# Designing a minibinder against a Sphingobacterium 2'-5' RNA ligase superfamily protein

The target is a 2'-5' RNA ligase superfamily protein from Sphingobacterium: MEKMQISIVFQPCENGVRFVASLKQAAYRLLEASYSSYRSIAHISICNLLLSEREVDVIVRRLREGLKYEHSQHVYFDRFASYPSSGTLYMAPTVYARNFLKGKIRKIAEEIRQVVPVRPSADPHLTIGRGLEKDDLERLTNAAVFQQIDFDFFCNGILLRKFNPEKKHYEPLLEIPFGGEERPDAAGGQLALPFT

The starting binder: MTFDFSKFKSAEDFMDFLEKSGLGDFESAMQAFQQAADAQDSASGQERKLLKDIAHELMKEMLRMVRAGEAPEDVSEELLDDVYDIYDSLPV

Predicted structure:
Amino acid sequence: MEKMQISIVFQPCENGVRFVASLKQAAYRLLEASYSSYRSIAHISICNLLLSEREVDVIVRRLREGLKYEHSQHVYFDRFASYPSSGTLYMAPTVYARNFLKGKIRKIAEEIRQVVPVRPSADPHLTIGRGLEKDDLERLTNAAVFQQIDFDFFCNGILLRKFNPEKKHYEPLLEIPFGGEERPDAAGGQLALPFT
Amino acid sequence: MTFDFSKFKSAEDFMDFLEKSGLGDFESAMQAFQQAADAQDSASGQERKLLKDIAHELMKEMLRMVRAGEAPEDVSEELLDDVYDIYDSLPV
């Protein structure tokens, strides 16, 4: 039975994807070279899994049920940061956005862990580049464009991506929304009217 | 194969061991990477630092192999980058 490489991520809306692409283009111009993750579509990694088709079906069903009570939120980013040992430059969420994302990751990992082992992200971040040489990373971190950010996106669900071995890149498989439903146990209180 | 990382004083020593043992291929490196990453869950102090250094050197070598055409055809930089993205997020 053949296994699929599955990536689970938070992905920004189209405008957010274009904004991050513009940052990657700025990095490319400053370095005058391509670098690892230059072509990747903006995302915040949750986990990576190697799954059979049956395991994908089970995990998707569990995630749809488990996330229907989860709330959506705008997530904000307020700085660029680095992992120097791997030559990584990334956008870091604010403290509040980081806590929101970690809570979602913990919930998602708990659902997946009922089916397969999982190592979820411990530090949600939006990578701009990886594998940069020390001098290149230093050049980017000193550049004006990477001094401050004012970026956010509406985080309303997760995207499962499937690696296409022929095209050698990830393709969207399906989205699972945060439902925002009231939990039945909380129904002892008043239900809020839905917003349009 | 199961790797015993405790026998090595540095990531360089481990990488040398792989090469000299005929385990310098992509599949062996990926196995070692996964085991080094998993071992970090129960490691602390200097042992954890060694495992993190080993995992980093293995990822660098796997990226080199992909770029050089020495890796399986169903592997790419994008795949490795997303794998490494999770690893980068782990505590030191």

All structures and binding outcomes here are computed predictions, and none has been measured in an experiment.

1. What do Glu78Pro, Asp81Asn, Tyr84His and Ser89Ala do to the binder's fourth helix? The original residues touch the target's His169 and Tyr170, Ser36 and Arg130, Ser86 and Arg130, and Ser121 to Asp123, respectively. Predicted binding is greatly reduced, and the start remains the incumbent, the best design so far. No reliable pose emerges, perhaps because proline strains the helix while asparagine removes a charge facing Arg130.

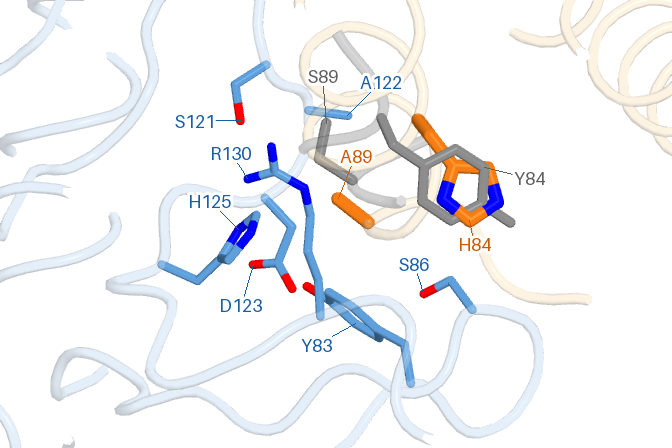
Ser89Ala and Tyr84His near the target's Ser86, Ser121 and Arg130, with old side chains gray, new ones orange and target residues blue. The close-ups each come from a single predicted structure, whose polar contacts are dashed; only those that persist from model to model count as bonds in the text.

2. How do Asp88Glu and Ser89Ala fare? Asp88 hydrogen-bonds to the target's Ser86 and Thr88 and pairs with its Arg130, while Ser89 bonds to its Ser121 and Ala122. The variant scores below the incumbent. Glu88 keeps the salt bridge but misses Thr88, and Ala89 makes only glancing contact, suggesting that short polar side chains fit here.

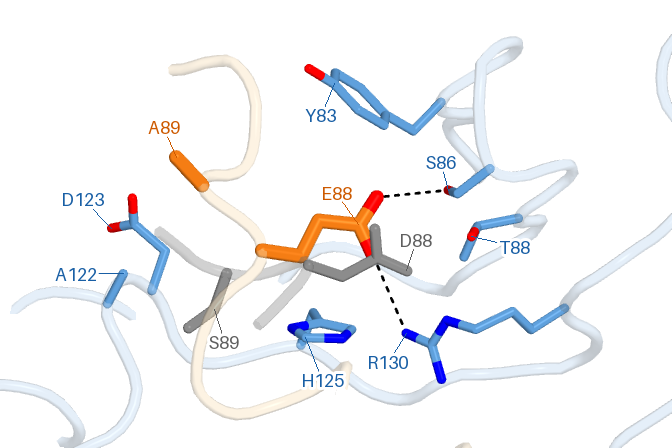
Asp88Glu and Ser89Ala near the target's Ser86, Thr88, Ala122 and Arg130.

3. What about His56Arg in helix 3, with Leu79Val, Asp88Tyr and Leu90Phe? On the target, His56 and Asp88 meet Ser86, Leu79 rests on Gln5, Phe163 and Tyr170, and Leu90 lies against Arg119. This is a far poorer predicted binder. Arg56 only grazes the target, Val79 loses Gln5, Phe90 moves to Ala122, and Tyr88 has no stable contact. Losing the polar network of Asp88 is one plausible cost.

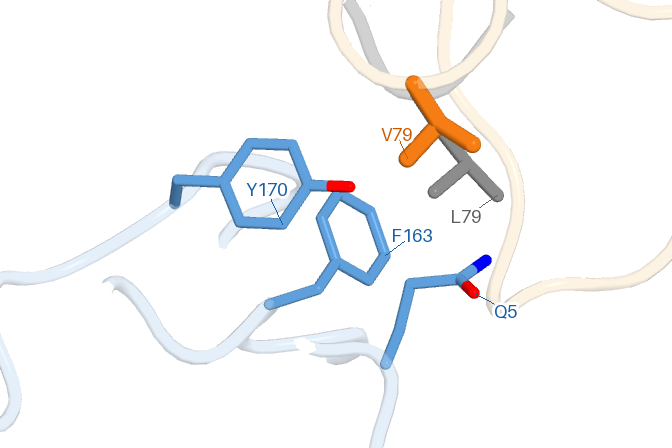
Leu79Val beside the target's Gln5, Phe163 and Tyr170.

4. What happens with Asp41Glu in helix 2 and Glu73Asp in a loop? Asp41 forms a salt bridge with the target's Arg119, and the backbone of Glu73 bonds to its Lys168. Predicted binding is improved, and both mutations enter the incumbent. Both contacts persist, and the backbone of binder Gln34 gains a bond to Arg119. The altered lengths may seat the binder better, though the contacts explain little.

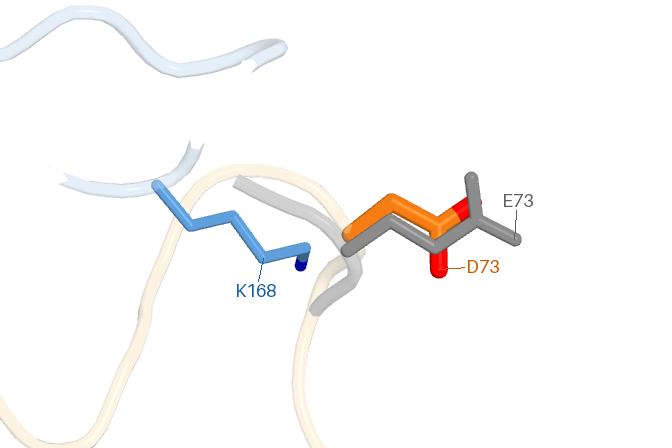
Glu73Asp beside the target's Lys168.

5. How does the design respond to Asp38Ile and Tyr84Phe? Asp38, in helix 2, pairs with the target's Arg119, and Tyr84 lies against its Ser86 and Arg130. Predicted binding is reduced. Ile38 merely brushes Arg119 and Phe84 merely brushes Arg130, so in this pose a salt bridge seems to be surrendered for little packing.

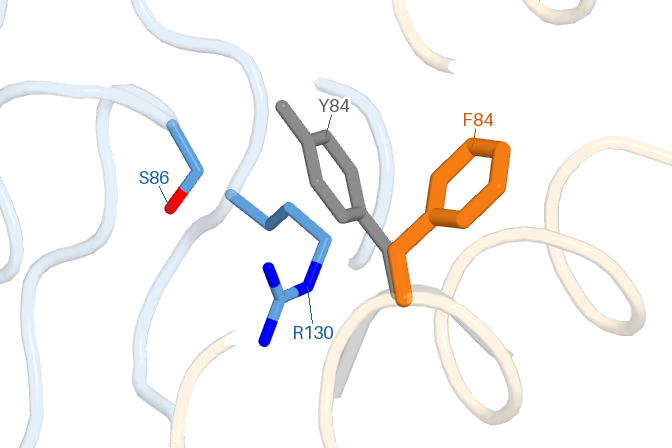
Tyr84Phe near the target's Ser86 and Arg130.

6. What if Tyr84Phe comes with Asp13Glu, Glu27Ala and Met30Arg? Tyr84 meets the target's Ser86 and Arg130, while the others, in helices 1 and 2, have no regular contact. The variant is a better predicted binder, and all four mutations are kept. Phe84 now also reaches the target's Gly131, and helix 3 gains contacts with its Ser85, Ser86 and Gly131. Dropping the hydroxyl may allow closer packing, but step 5 shows that Phe84 does not guarantee it.

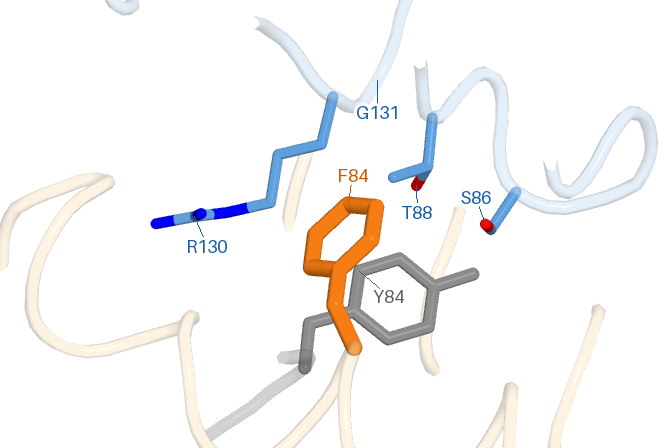
Tyr84Phe among the target's Ser86, Thr88, Arg130 and Gly131.

7. Where do Arg67Leu and Glu78Tyr lead? Arg67, in helix 3, hydrogen-bonds to the target's Ser36 and Gly131, and Glu78 engages its Arg161, His169 and Tyr170. The pair scores far below the incumbent. Leu67 loses contact, and although Tyr78 reaches the target's Arg39 and Ser40, it gives up the bonds to Arg161 and His169. Extra packing apparently cannot replace these polar links.

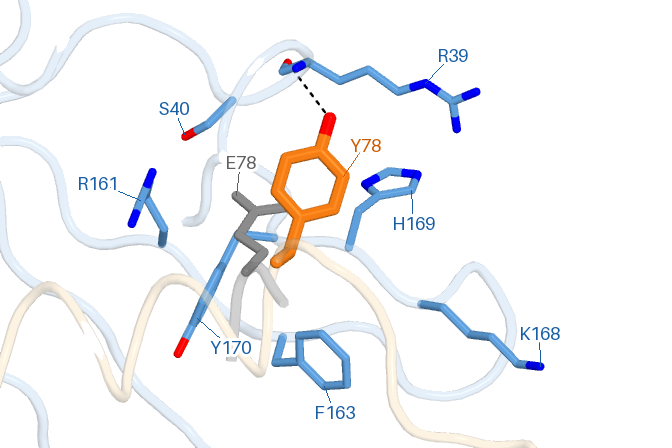
Glu78Tyr near the target's Arg39, Arg161, His169 and Tyr170.

8. What is the effect of Arg67Gly and Tyr87His? Arg67 holds the target's Ser36 and Gly131, while Tyr87, in helix 4, bonds to its Ser85 and leans on Ser85 and Ser86. Predicted binding is sharply reduced. Neither replacement keeps a stable contact and the binder shifts, perhaps because both supports go at once.

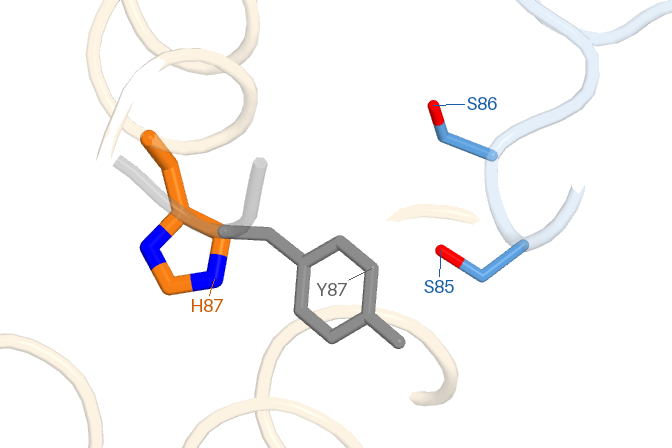
Tyr87His beside the target's Ser85 and Ser86.

9. What follows from Asp38Glu, Glu41Tyr, Asp82Glu and Ile86Val? Asp38 and Glu41 pair with the target's Arg119, Ile86 packs against it, and Asp82 touches the target's Asn48. Predicted binding is essentially unchanged, so the incumbent stays. Glu38 and Glu82 preserve the old contacts, Tyr41 rests on Arg119, and Val86 loses touch. New hydrogen bonds from binder Asp85 and Ser89 may offset the losses.

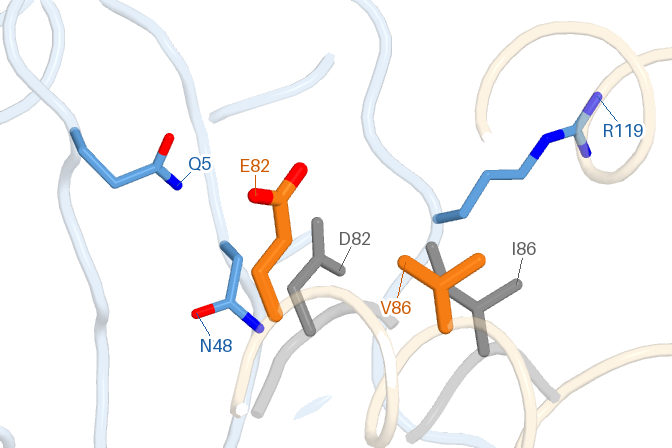
Asp82Glu and Ile86Val near the target's Gln5, Asn48 and Arg119.

10. How do Ile86Thr and Tyr87Phe compare? Ile86 touches the target's Arg119, and Tyr87 its Ser85 and Ser86. They make a much poorer predicted binder. The pose moves, Thr86 meets the target's Cys47, and Phe87 has no lasting contact. Phenylalanine lacks only the hydroxyl, so that group may matter, although Thr86 could share the blame.

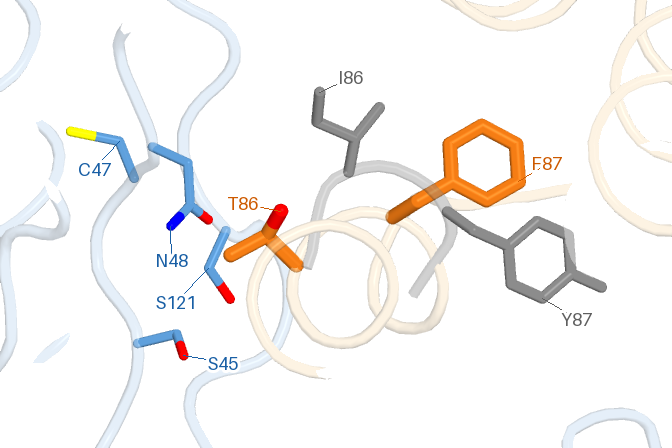
Ile86Thr and Tyr87Phe near the target's Ser45, Cys47, Asn48 and Ser121, with the old binder laid onto the new pose.

11. What do Asp74Leu and Tyr87Ala bring? Loop residue Asp74 lies against the target's Pro165, and Tyr87 against its Ser85 and Ser86. The result scores well below the incumbent. Leu74 still touches Pro165, but Ala87 reaches nothing consistently, and binder Leu63 and Phe84 leave the target's Gly131. The missing tyrosine is the likelier cause.

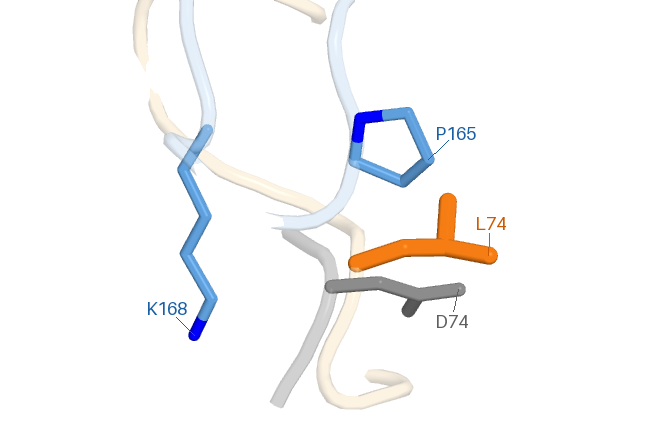
Asp74Leu near the target's Pro165 and Lys168.

12. What if Asp25Gly accompanies three reversions, Arg30Met, Glu41Asp and Asp73Glu? Asp25, in a loop, and Arg30 have no regular target contact, while Glu41 pairs with the target's Arg119 and Asp73 bonds to its Lys168. Predicted binding is greatly reduced. Positions 41 and 73 keep their partners, yet the pose shifts and helix 3 lets go of the target's Gly131. The mutated residues' own contacts do not explain this.

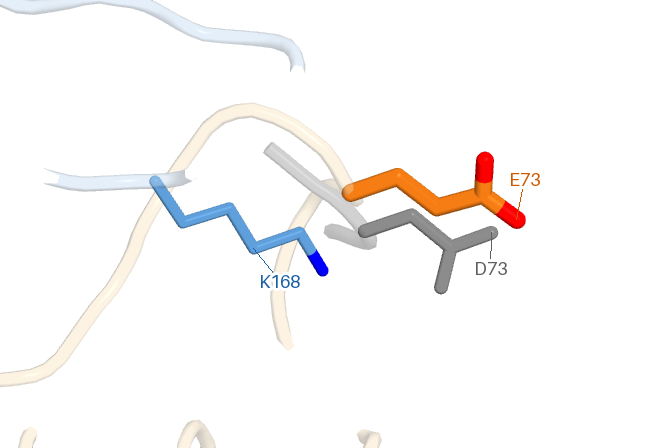
Asp73Glu beside the target's Lys168.

13. How does helix 4 take Glu78Gln, Asp81Leu, Phe84Glu and Tyr87Trp? On the target, Glu78 pairs with Arg161, Asp81 pairs with Arg130, Phe84 covers Ser86, Arg130 and Gly131, and Tyr87 bonds to Ser85. The variant is a far poorer predicted binder. In a shifted pose, Gln78 and Leu81 only pack, and Trp87 loses contact. Glu84 gains a salt bridge to Arg130, which apparently cannot cover the losses.

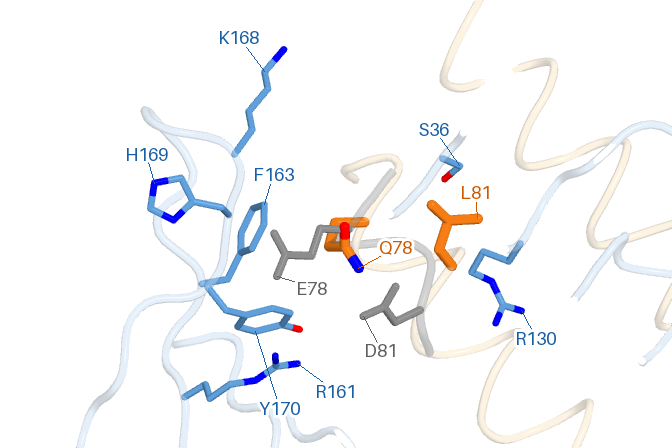
Glu78Gln and Asp81Leu near the target's Arg130, Arg161, Phe163 and Tyr170.

14. What comes of Asp82Leu, Asp85Gln, Tyr87Gln and Asp88Leu? These helix 4 residues meet the target's Asn48, Ser45, Ser85 and Ser86, and Tyr83 and Ser86, respectively. The design scores far below the incumbent and has no dependable pose. Removing three acids probably suits this polar, arginine-bearing surface poorly, though the tyrosine is lost too.

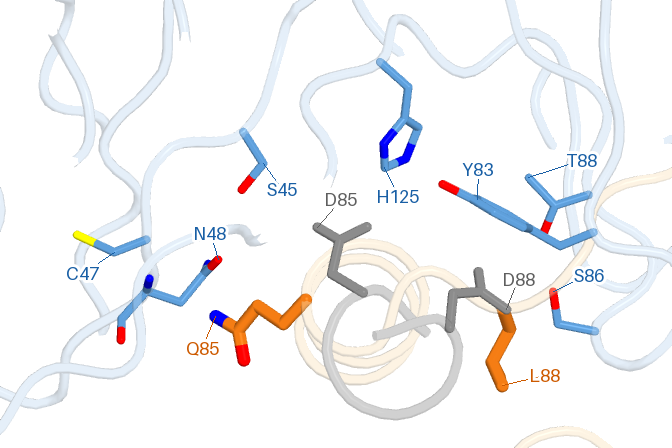
Asp85Gln and Asp88Leu near the target's Ser45, Asn48, Tyr83 and Ser86, laid onto the earlier design's pose.

15. What do Phe26Gly and Asp38Ile do to helix 2? Phe26 has no regular target contact, and Asp38 pairs with the target's Arg119. Predicted binding is improved, and both mutations join the incumbent. The pose shifts, Ile38 packs against the target's Pro117, Val118 and Arg119, and binder Ala37 and Gln34 gain bonds to Arg119 and Asn48. Isoleucine suits this nonpolar patch but barely made contact in step 5, so Gly26 or the mutations of step 6 may help position it.

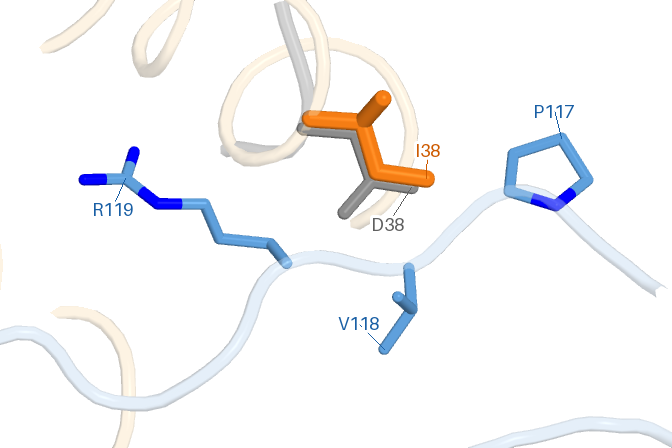
Asp38Ile beside the target's Pro117, Val118 and Arg119, with the old binder laid onto the new pose.

16. How do Glu41Asp and Ser89Asp fare? Glu41 now pairs with the target's Arg113 and touches its Arg119, while Ser89 nestles against its Ser121 to Asp123. Predicted binding is sharply reduced. Asp41 pairs with Arg119 instead, and binder Gln34 and Ala37 lose their new bonds. Asp89 bonds to the target's backbone but brings a negative charge near Asp123. Shorter reach or repulsion could be responsible.

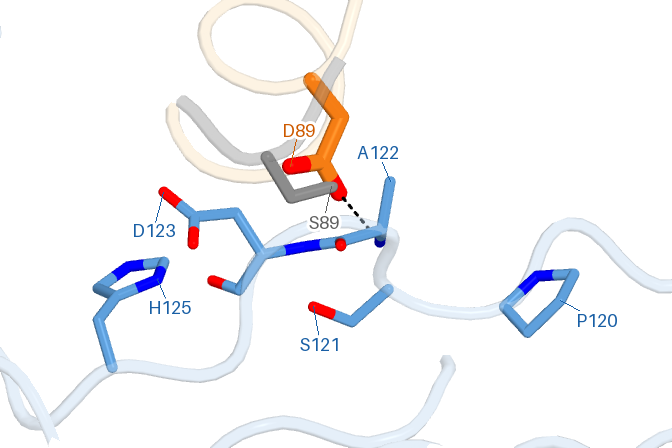
Ser89Asp near the target's Ser121, Ala122 and Asp123.

17. What about Leu80Ile and Tyr87Leu in helix 4? Leu80 rests on the target's Arg130, and Tyr87 on its Ser86. This is a much poorer predicted binder. Neither replacement holds a contact, and helix 2 loses some of its packing. Despite new salt bridges elsewhere, these side chains seem to lack the shape or reach required.

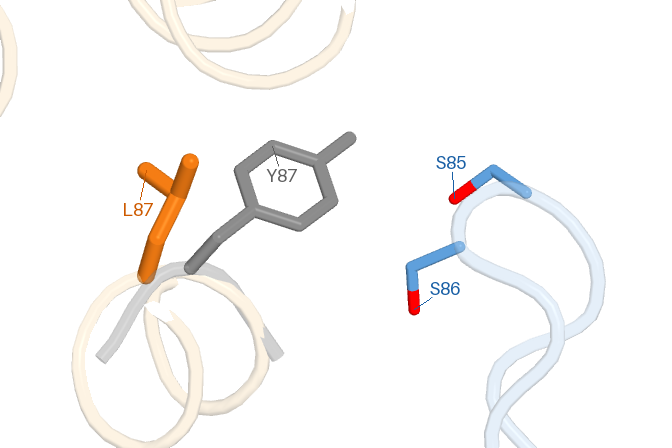
Tyr87Leu near the target's Ser85 and Ser86.

The best design is the incumbent from step 15, a far better predicted binder than the start, with a confidently modelled interface. It carries Asp13Glu, Phe26Gly, Glu27Ala, Met30Arg, Asp38Ile, Asp41Glu, Glu73Asp and Tyr84Phe: MTFDFSKFKSAEEFMDFLEKSGLGDGASARQAFQQAAIAQESASGQERKLLKDIAHELMKEMLRMVRAGEAPDDVSEELLDDVFDIYDSLPV

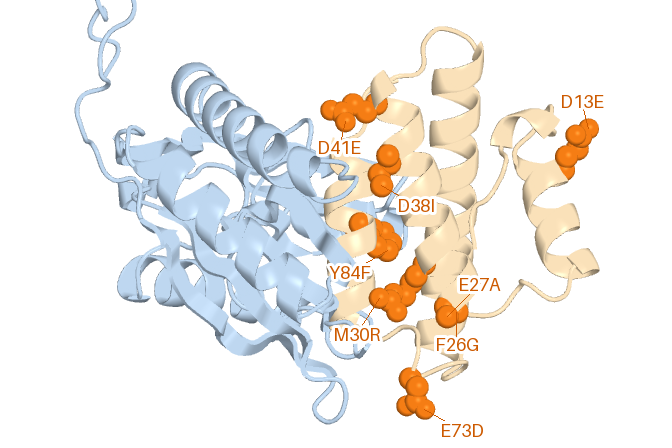
The final complex, with the target pale blue, the binder pale orange and side chains that differ from the start as orange spheres.

What does this target want? Since no mutation was tried alone, the evidence concerns combinations. The predictions favor an acidic face on helix 4: Glu78 at the target's His169 and Tyr170, Glu77 and Asp81 at its Arg130, an acid at 82 by its Asn48, Asp85 at its His43, Ser45 and Thr127, and Asp88 at its Ser86 and Thr88. Between these, they favor nonpolar Leu79, Leu80 and Phe84, with a small, uncharged Ser89 against the target's Ala122.

On the other helices, the predictions favor Arg67 reaching the target's Gly131 and Glu133 and, in the final pose, Ile38 on its Pro117 and Val118 and Glu41 reaching its Arg113. They disfavor stripping acids from helix 4, combinations that shorten Glu41, and replacing Arg67 or Tyr87: every variant lacking either residue is a far poorer predicted binder.